Designing a nanobody against a bacterial endonuclease

The target is a bacterial endonuclease, or possibly one domain of it: MTWHLYILRCCDGSLYTGIARDLQRRLHEHNHGARGARYTRSRRPVCLAYSERFESHGEALRREHQVKRMRREQKLALIRNPGLG

The starting binder is a 125-residue nanobody: DVQLVESGGGLVQPGGSLRLSCAASGRTYLTPLMGWFRQAPGKAREFVVAIRLFGNSYDAVSLEGRFTISRDNAKNTVYLQINSLRPEDTAVYYCASGLVTGRSGVGTSSRYDYWGQGTLVTVSS

Predicted structure:
């Protein structure tokens, strides 16, 4: 079962981290309607800056937790030089 | 949805150069990875090069640096500069976009969700 870790870049340049099974649908939700996150609704439009693919929800959750603890400079470095996806 | 429109194809002489463009419109937040593929008559579609919105490009090793991709984010447009054109470069060139930005599988067509209609490049012999 495929899960994705993702980082969005918001209109104000801020970064948002999340996970989803369907990236296309989740990105649409972040940019339209009421189903996005509160953080991103006030900062639309948002674009996908980074993503990683995982075969399990647990792996994606662990990675999300790790990435959310990164400083902005670390997230930007990850975005510029991604690993395997 | 994203619409991708290629332009810049045409007839060129061997050794010449072309610059192809791919303009994205619509839901352009769905274009964090953009790439170029090509398909010669009777052959399988072949990966050429890709670029990420915020990162480096990926290119096919077999093309030996003759193909350079660049991106103008303000215009939602990617460009493919093709130098030292050879008759074997004759193909329809397709622009494509995908959501996953990792390096693994970037040269696989299934990685890309949206495709342009293609632009024909013909290199005369």
């Amino acid at each position: 079962m495929t899960w994705h870790l993702y980082i969005l870049r918001c209109c104000d340049g801020s970064l948002y981290t999340g996970i989803a099974r369907d990236l296309q649908r989740r990105l649409h939700e972040h940019n339209h309607g009421a189903r996005g996150a509160r953080y991103t609704r006030s900062r639309r439009p948002v674009c996908l800056a980074y993503s990683e693919r995982f075969e399990s929800h647990g792996e994606a959750l662990r990675r999300e937790h790790q990435v959310k603890r990164m400083r902005r400079e670390q997230k930007l470095a990850l975005i510029r030089n991604p690993g395997l996806g | 949805d994203v619409q991708l429109v290629e332009s810049g194809g045409g007839l060129v002489q061997p050794g010449g150069s072309l610059r192809l463009s791919c303009a994205a419109s619509g839901r352009t937040y769905l274009t964090p990875l953009m790439g170029w593929f090509r398909q010669a008559p009777g052959k399988a579609r072949e990966f050429v090069v890709a670029i990420r919105l915020f990162g480096n490009s990926y290119d096919a090793v077999s093309l030996e640096g003759r193909f350079t991709i660049s991106r103008d984010n303000a215009k939602n447009t990617v460009y493919l500069q093709i130098n030292s054109l050879r008759p074997e470069d004759t193909a329809v060139y397709y622009c494509a976009s995908g959501l996953v930005t990792g390096r693994s599988g970037v040269g696989t067509s299934s990685r890309y969700d949206y495709w342009g209609q293609g632009t024909l490049v013909t290199v005369s012999s």

The site spans a target helix around Gln24, strand residues including Cys47 to Arg53, and the C-terminal region around Pro82. At the start, the binder's CDR1 meets the helix and Leu48, CDR2 reaches from Cys47 to Pro82, and CDR3 touches the helix and hydrogen-bonds to Ser51. Numbering is sequential along each chain, without an antibody scheme. Every structure here is a model, and every binding outcome is a prediction drawn from those models.

Round 1 makes Tyr58Arg in CDR2, where the tyrosine only grazes target Pro82. Predicted binding is essentially unchanged. The arginine finds no lasting partner, and the lead keeps its tyrosine.

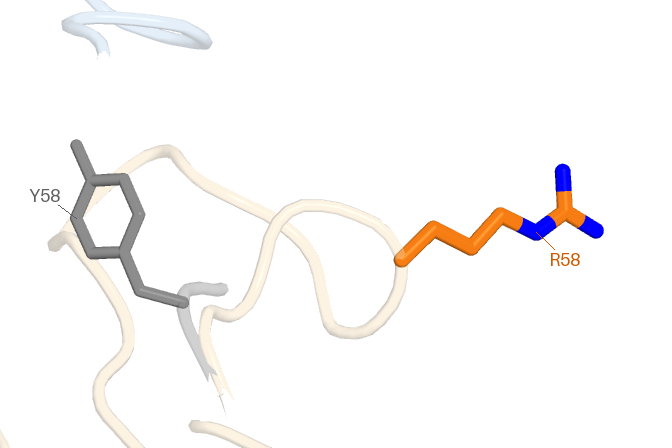
Tyr58Arg, with no target residue close enough to draw; close-ups show old side chains in gray, new ones in orange and target residues in blue. These views use one predicted model apiece and draw its polar contacts as dashes; the discussion ignores those that don't recur across predictions.

Round 2 tries Arg103Asn in CDR3, replacing a side chain that brushes target Gly83. The edit is predicted to weaken binding greatly. The complex cannot be modeled reliably, which the loss of so light a contact does not explain.

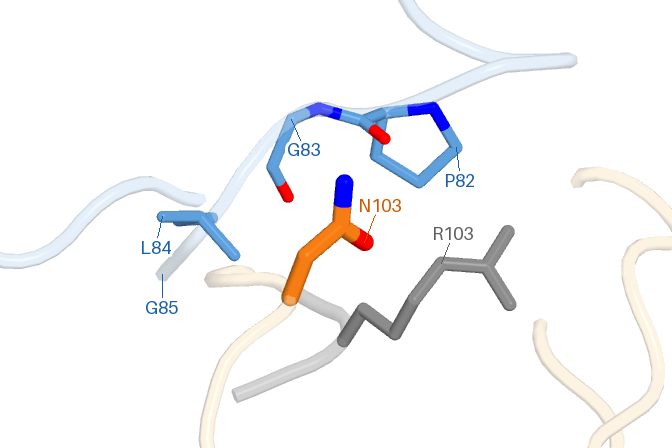
Arg103Asn laid onto the earlier pose, near target Pro82 to Gly85.

Round 3 combines Leu53Arg/Gly107Thr. Binder Leu53 rests on target Cys47, while Gly107 has no regular contact. The pair is predicted to be harmless, but brings no gain and is set aside. The new arginine still lies against Cys47, probably using its aliphatic stem as leucine did, and Thr107 remains unengaged.

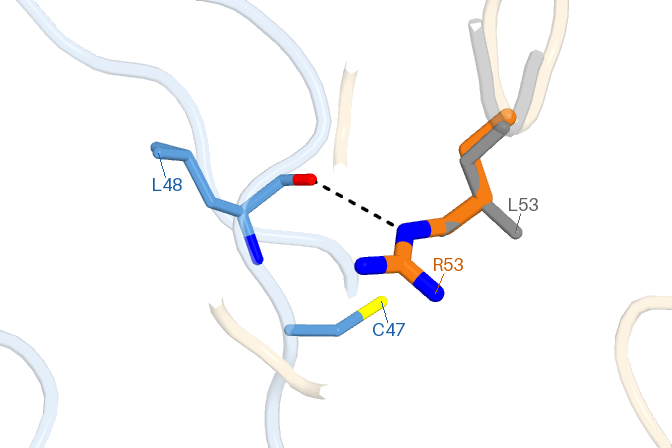
Leu53Arg beside target Cys47 and Leu48.

Round 4 is Leu99Pro. This CDR3 leucine packs against target Leu23, Gln24 and Leu48, and its backbone hydrogen-bonds to Ser51. The variant is far inferior by the score, with no dependable pose. Proline has less nonpolar reach and no amide hydrogen, so it may compromise both packing and backbone bonding.

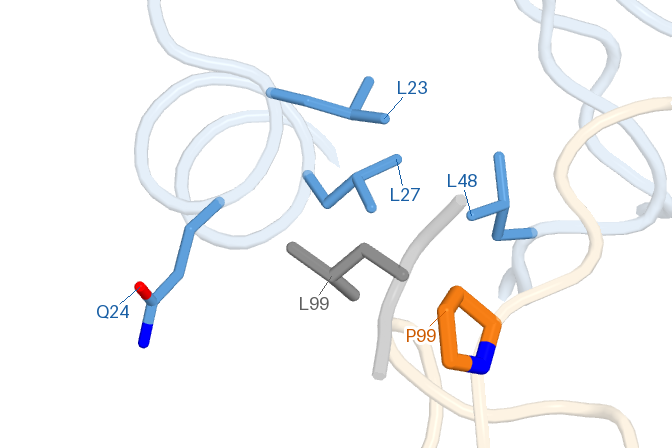
Leu99Pro with target Leu23, Gln24, Leu27 and Leu48.

In round 5, Asn56Val changes a CDR2 residue at the edge of target Arg80. The prediction hardly moves, and the edit is not kept. Valine touches Arg80 just as lightly, suggesting that this pose asks little of the side chain.

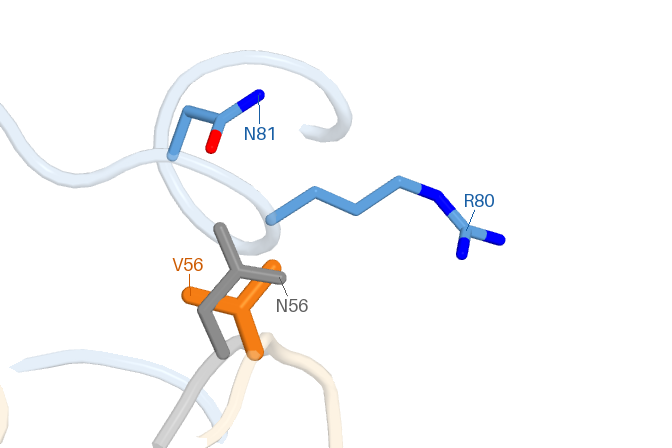
Asn56Val near target Arg80 and Asn81.

Round 6 makes Gly55Leu next door, where the glycine also skims target Arg80. This is predicted to be very harmful, and the binder's placement becomes uncertain. Leucine may crowd the target helix or disfavor a turn that glycine makes easily.

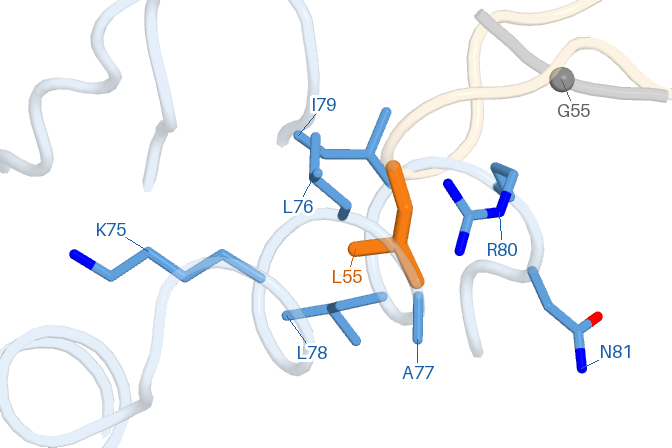
Gly55Leu laid onto the earlier pose, beside target Lys75 to Asn81.

Round 7 pairs Pro32Leu/Arg52Phe. Binder Pro32 sits on target Leu48, while Arg52 hydrogen-bonds to the backbone of target Ile79 and Arg80 and leans on Pro82. The variant is predicted to bind more weakly. It has no trustworthy pose, and the effects of the two edits cannot be separated.

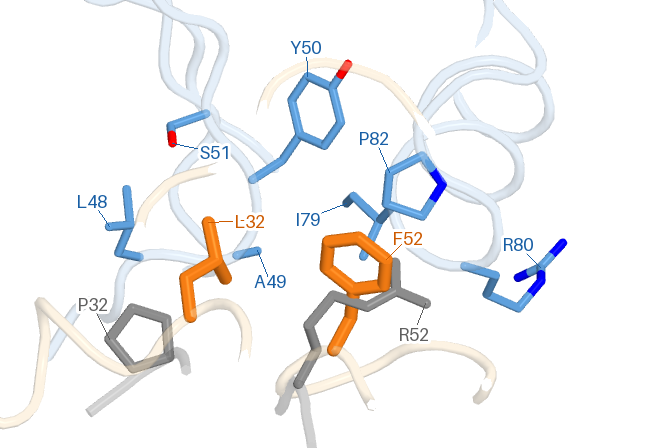
Pro32Leu/Arg52Phe with target Leu48 to Ser51, Ile79, Arg80 and Pro82.

Round 8 tests Arg52Asn/Ser104Ala, changing the same arginine and a CDR3 serine in faint contact with target Gly85. The result is inferior by the score. With no reliable structure, either edit could be responsible.

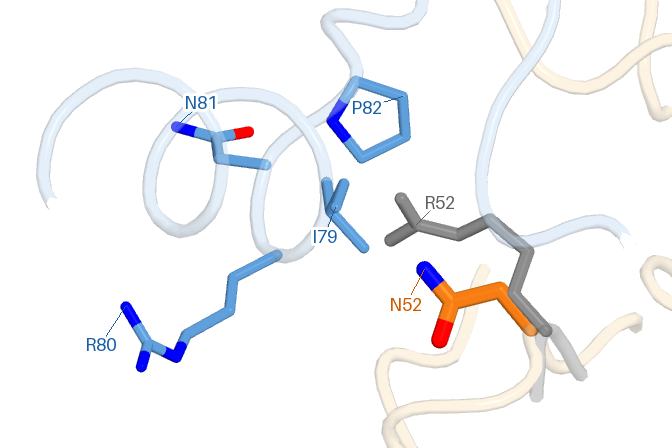
Arg52Asn beside target Ile79 to Pro82.

Round 9 returns to the arginine near target Gly83 with Arg103Ile. Binding is predicted to weaken, and modeling gives no convincing complex. Both replacements are thus unfavorable in the starting background, for reasons the contacts leave open.

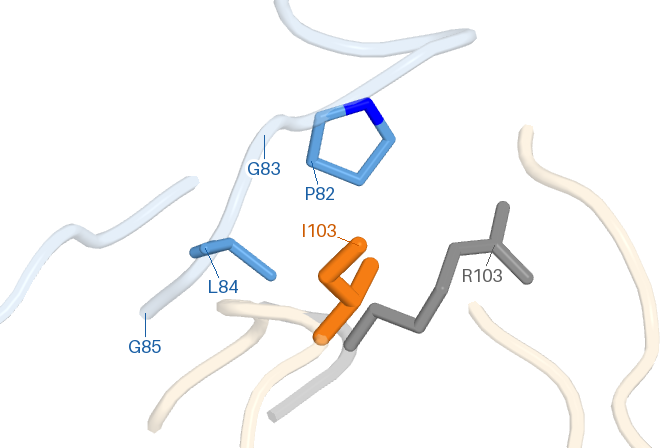
Arg103Ile laid onto the earlier pose, near target Pro82 to Gly85.

Round 10 introduces Tyr114Val at the end of CDR3, where the tyrosine hydrogen-bonds to target Gln24. The edit is predicted to strengthen binding, and this variant becomes the current lead. Valine makes no persistent contact, binder Leu30 leaves target Gln24 and Leu27, and binder Arg52 loses its bond to Arg80. These losses do not explain the gain, though removing the ring may let the binder sit differently.

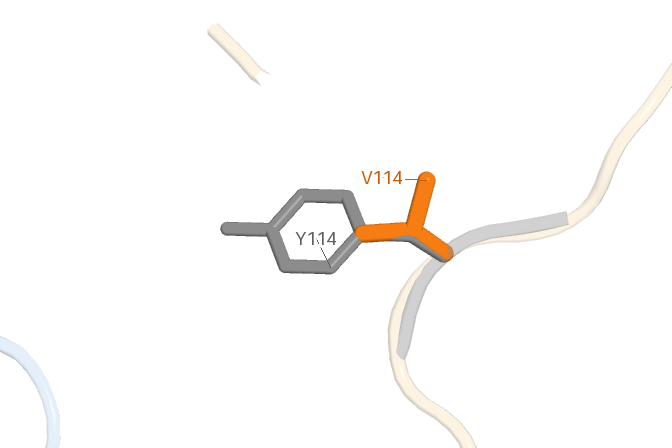
Tyr114Val, with the old binder laid onto the new pose and no target residue close enough to draw.

Round 11 applies Gly55Lys/Val100Asp. In the current lead, Gly55 grazes target Ile79 and Arg80, and Val100 packs against target Glu52 and Arg53. The variant is predicted to bind much more weakly, and no pose is credible. Lysine could share leucine's difficulty at position 55, or aspartate could be repelled by Glu52.

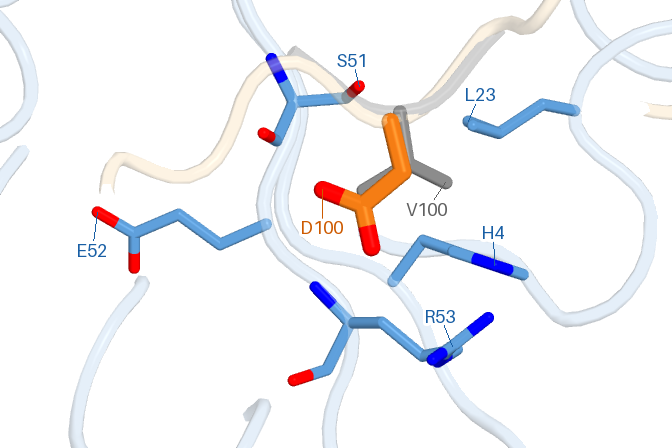
Val100Asp laid onto the earlier pose, with target His4, Leu23 and Ser51 to Arg53.

Round 12 is Gly102Tyr, at a CDR3 glycine whose backbone pairs with that of target Ser51. By the score it is greatly inferior. The pose is unresolved, plausibly because such close backbone pairing leaves no room for a ring.

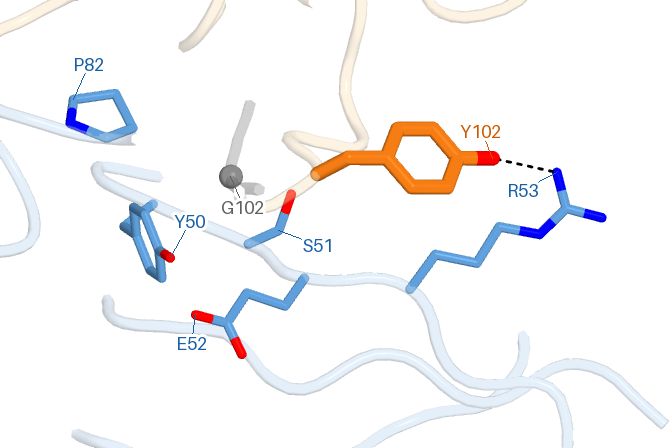
Gly102Tyr with target Tyr50 to Arg53 and Pro82.

Round 13 makes Arg52Tyr/Arg103Asn. The two arginines now rest on target Pro82 and Glu52, respectively. The pair is predicted to be helpful, and both edits enter the current lead. Tyr52 keeps the Pro82 contact, Asn103 lightly touches target Tyr50 and Pro82, and binder Thr101 also settles on Pro82. Neither edit can be credited alone, but the contrast with round 2 suggests that the effect of Asn103 depends on the surrounding sequence.

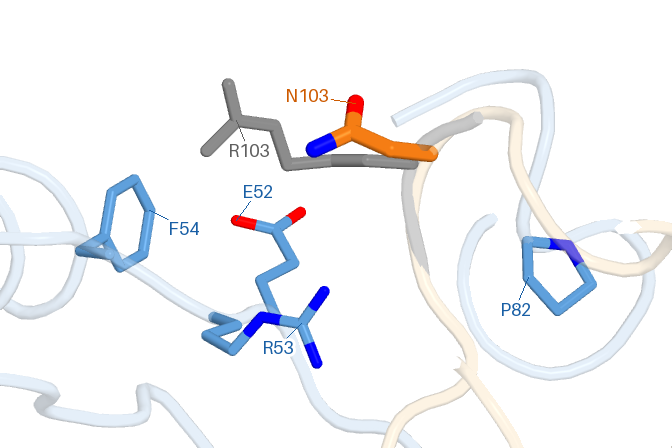
Arg103Asn with target Glu52, Arg53, Phe54 and Pro82.

Round 14 follows with Tyr52Val, replacing the ring that lies on target Pro82. The variant is predicted to bind much more tightly and takes over as the current lead. Valine still meets Pro82, while binder framework residue Phe47 gains target Leu84, and Tyr58 packs against target Gly83 and hydrogen-bonds to its backbone. Binder Phe54 lets go of target Ile79, and Thr101 loses its bonds to Ser51. A compact nonpolar side chain probably allows the target's tail to lie closer to the nanobody.

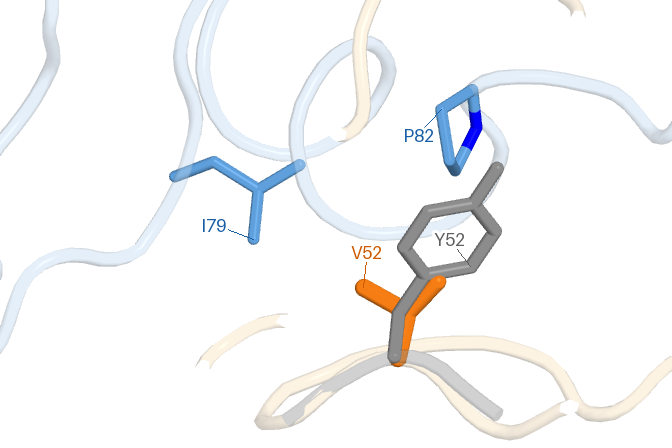
Tyr52Val beside target Ile79 and Pro82.

Round 15 tries Thr101Leu, at another residue resting on target Pro82. A large weakening of binding is predicted. Leucine adds packing on target Tyr50 and a backbone bond with Ser51, but binder Ser104 loses its hold on Pro82 and Gly83. The extra bulk seems to favor the strand at the expense of the tail.

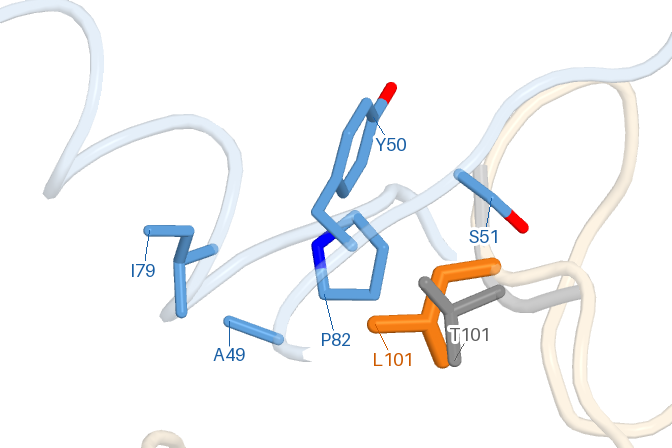
Thr101Leu with target Ala49 to Ser51, Ile79 and Pro82.

Round 16 makes Asn56Gln. The asparagine now pairs its backbone with target Arg80 and hydrogen-bonds to Asn81. The edit is predicted to be harmless, and the current lead stands. Glutamine preserves the backbone pairing and simply packs against Asn81, so the hydrogen bond to that residue appears dispensable.

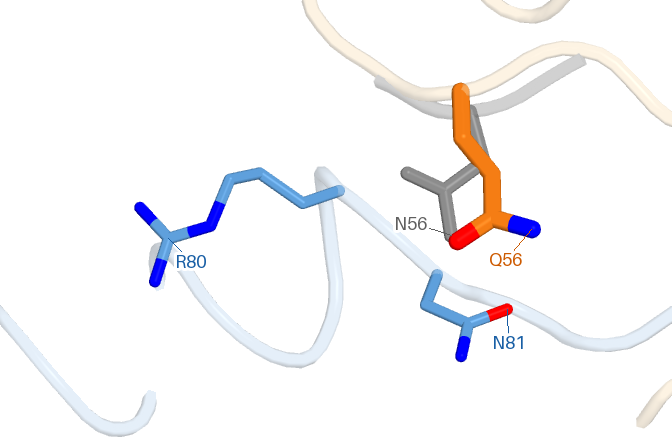
Asn56Gln beside target Arg80 and Asn81.

Round 17 combines Pro32Val/Ser104Val. Pro32 still sits on target Leu48, while Ser104 bonds to the backbone of target Pro82 through both backbone and side chain, and touches Gly83. Together the edits are predicted to be very harmful, leaving no reliable pose. Losing the serine hydroxyl or the proline's constraint on CDR1 could each account for this.

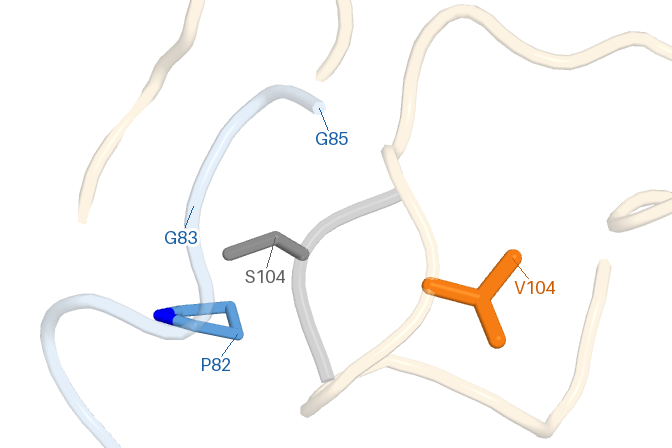
Ser104Val laid onto the earlier pose, with target Pro82, Gly83 and Gly85.

Round 18 tests Leu30Trp/Asn103Glu. Binder Leu30 just reaches target Cys47, and Asn103 lies against target Glu52. The variant is far inferior by the score. Tryptophan packs on Cys47 and glutamate forms a salt bridge with target Arg53, yet binder Phe47, Asn56 and Tyr58 lose contacts with target Leu84, Arg80 and Asn81, respectively. Whichever edit drives the shift, the new interactions apparently cannot make up for a loosened tail.

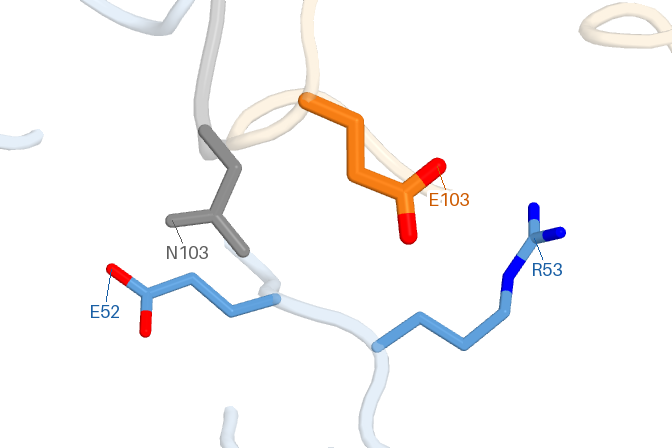
Asn103Glu with target Glu52 and Arg53.

Round 19 is Gly105Pro, at a CDR3 glycine that pairs with the backbone of target Gly83 and Leu84. It is predicted to weaken binding sharply. Proline touches Leu84 but loses the pairing, while binder Ser104 loses its bonds to Pro82 and Phe47 leaves Leu84. The rigid ring and missing amide hydrogen probably disrupt the run of backbone bonds.

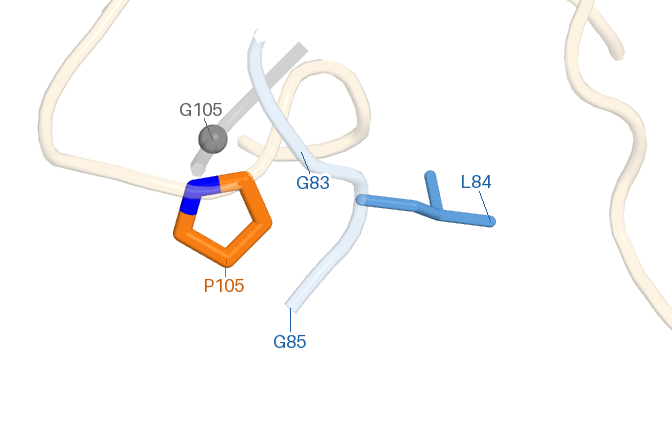
Gly105Pro with target Gly83, Leu84 and Gly85.

The best design is the lead from round 14, carrying Arg52Val/Arg103Asn/Tyr114Val. It has a confidently modeled interface and is predicted to bind much more tightly than the start: DVQLVESGGGLVQPGGSLRLSCAASGRTYLTPLMGWFRQAPGKAREFVVAIVLFGNSYDAVSLEGRFTISRDNAKNTVYLQINSLRPEDTAVYYCASGLVTGNSGVGTSSRYDVWGQGTLVTVSS

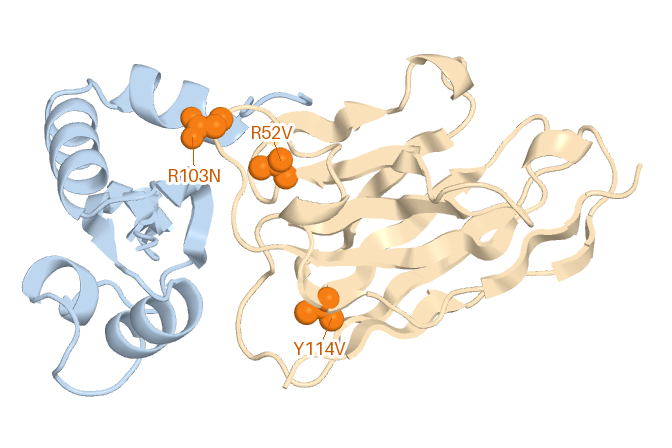
The final complex, with the target pale blue, the binder pale orange and the changed side chains as orange spheres.

The predictions favor a binder that holds the target's tail from Pro82 to Leu84. Binder residues 104 to 107 supply backbone hydrogen bonds there, with a serine hydroxyl at 104 and a flexible glycine at 105. Compact side chains, Val52 and Thr101, suit Pro82, while aromatic Phe47 and Tyr58 cover Leu84.

Nonpolar packing carries much of the remaining modeled interface: binder Tyr29 on the helix, Pro32 and Leu99 on target Leu48, Phe54 on target Arg9, Cys47 and Ala49, and Val100 on target Arg53. Binder Leu99 and Gly102 also bond to target Ser51. Valine is favored over tyrosine at binder position 114, position 56 is tolerant, and the preference at 103 appears to depend on context.

The predictions argue against bulk at binder positions 55, 101 and 102, and against proline at 99 or 105. They also disfavor adding packing or a salt bridge along the target's strand when contacts with the tail are lost in exchange.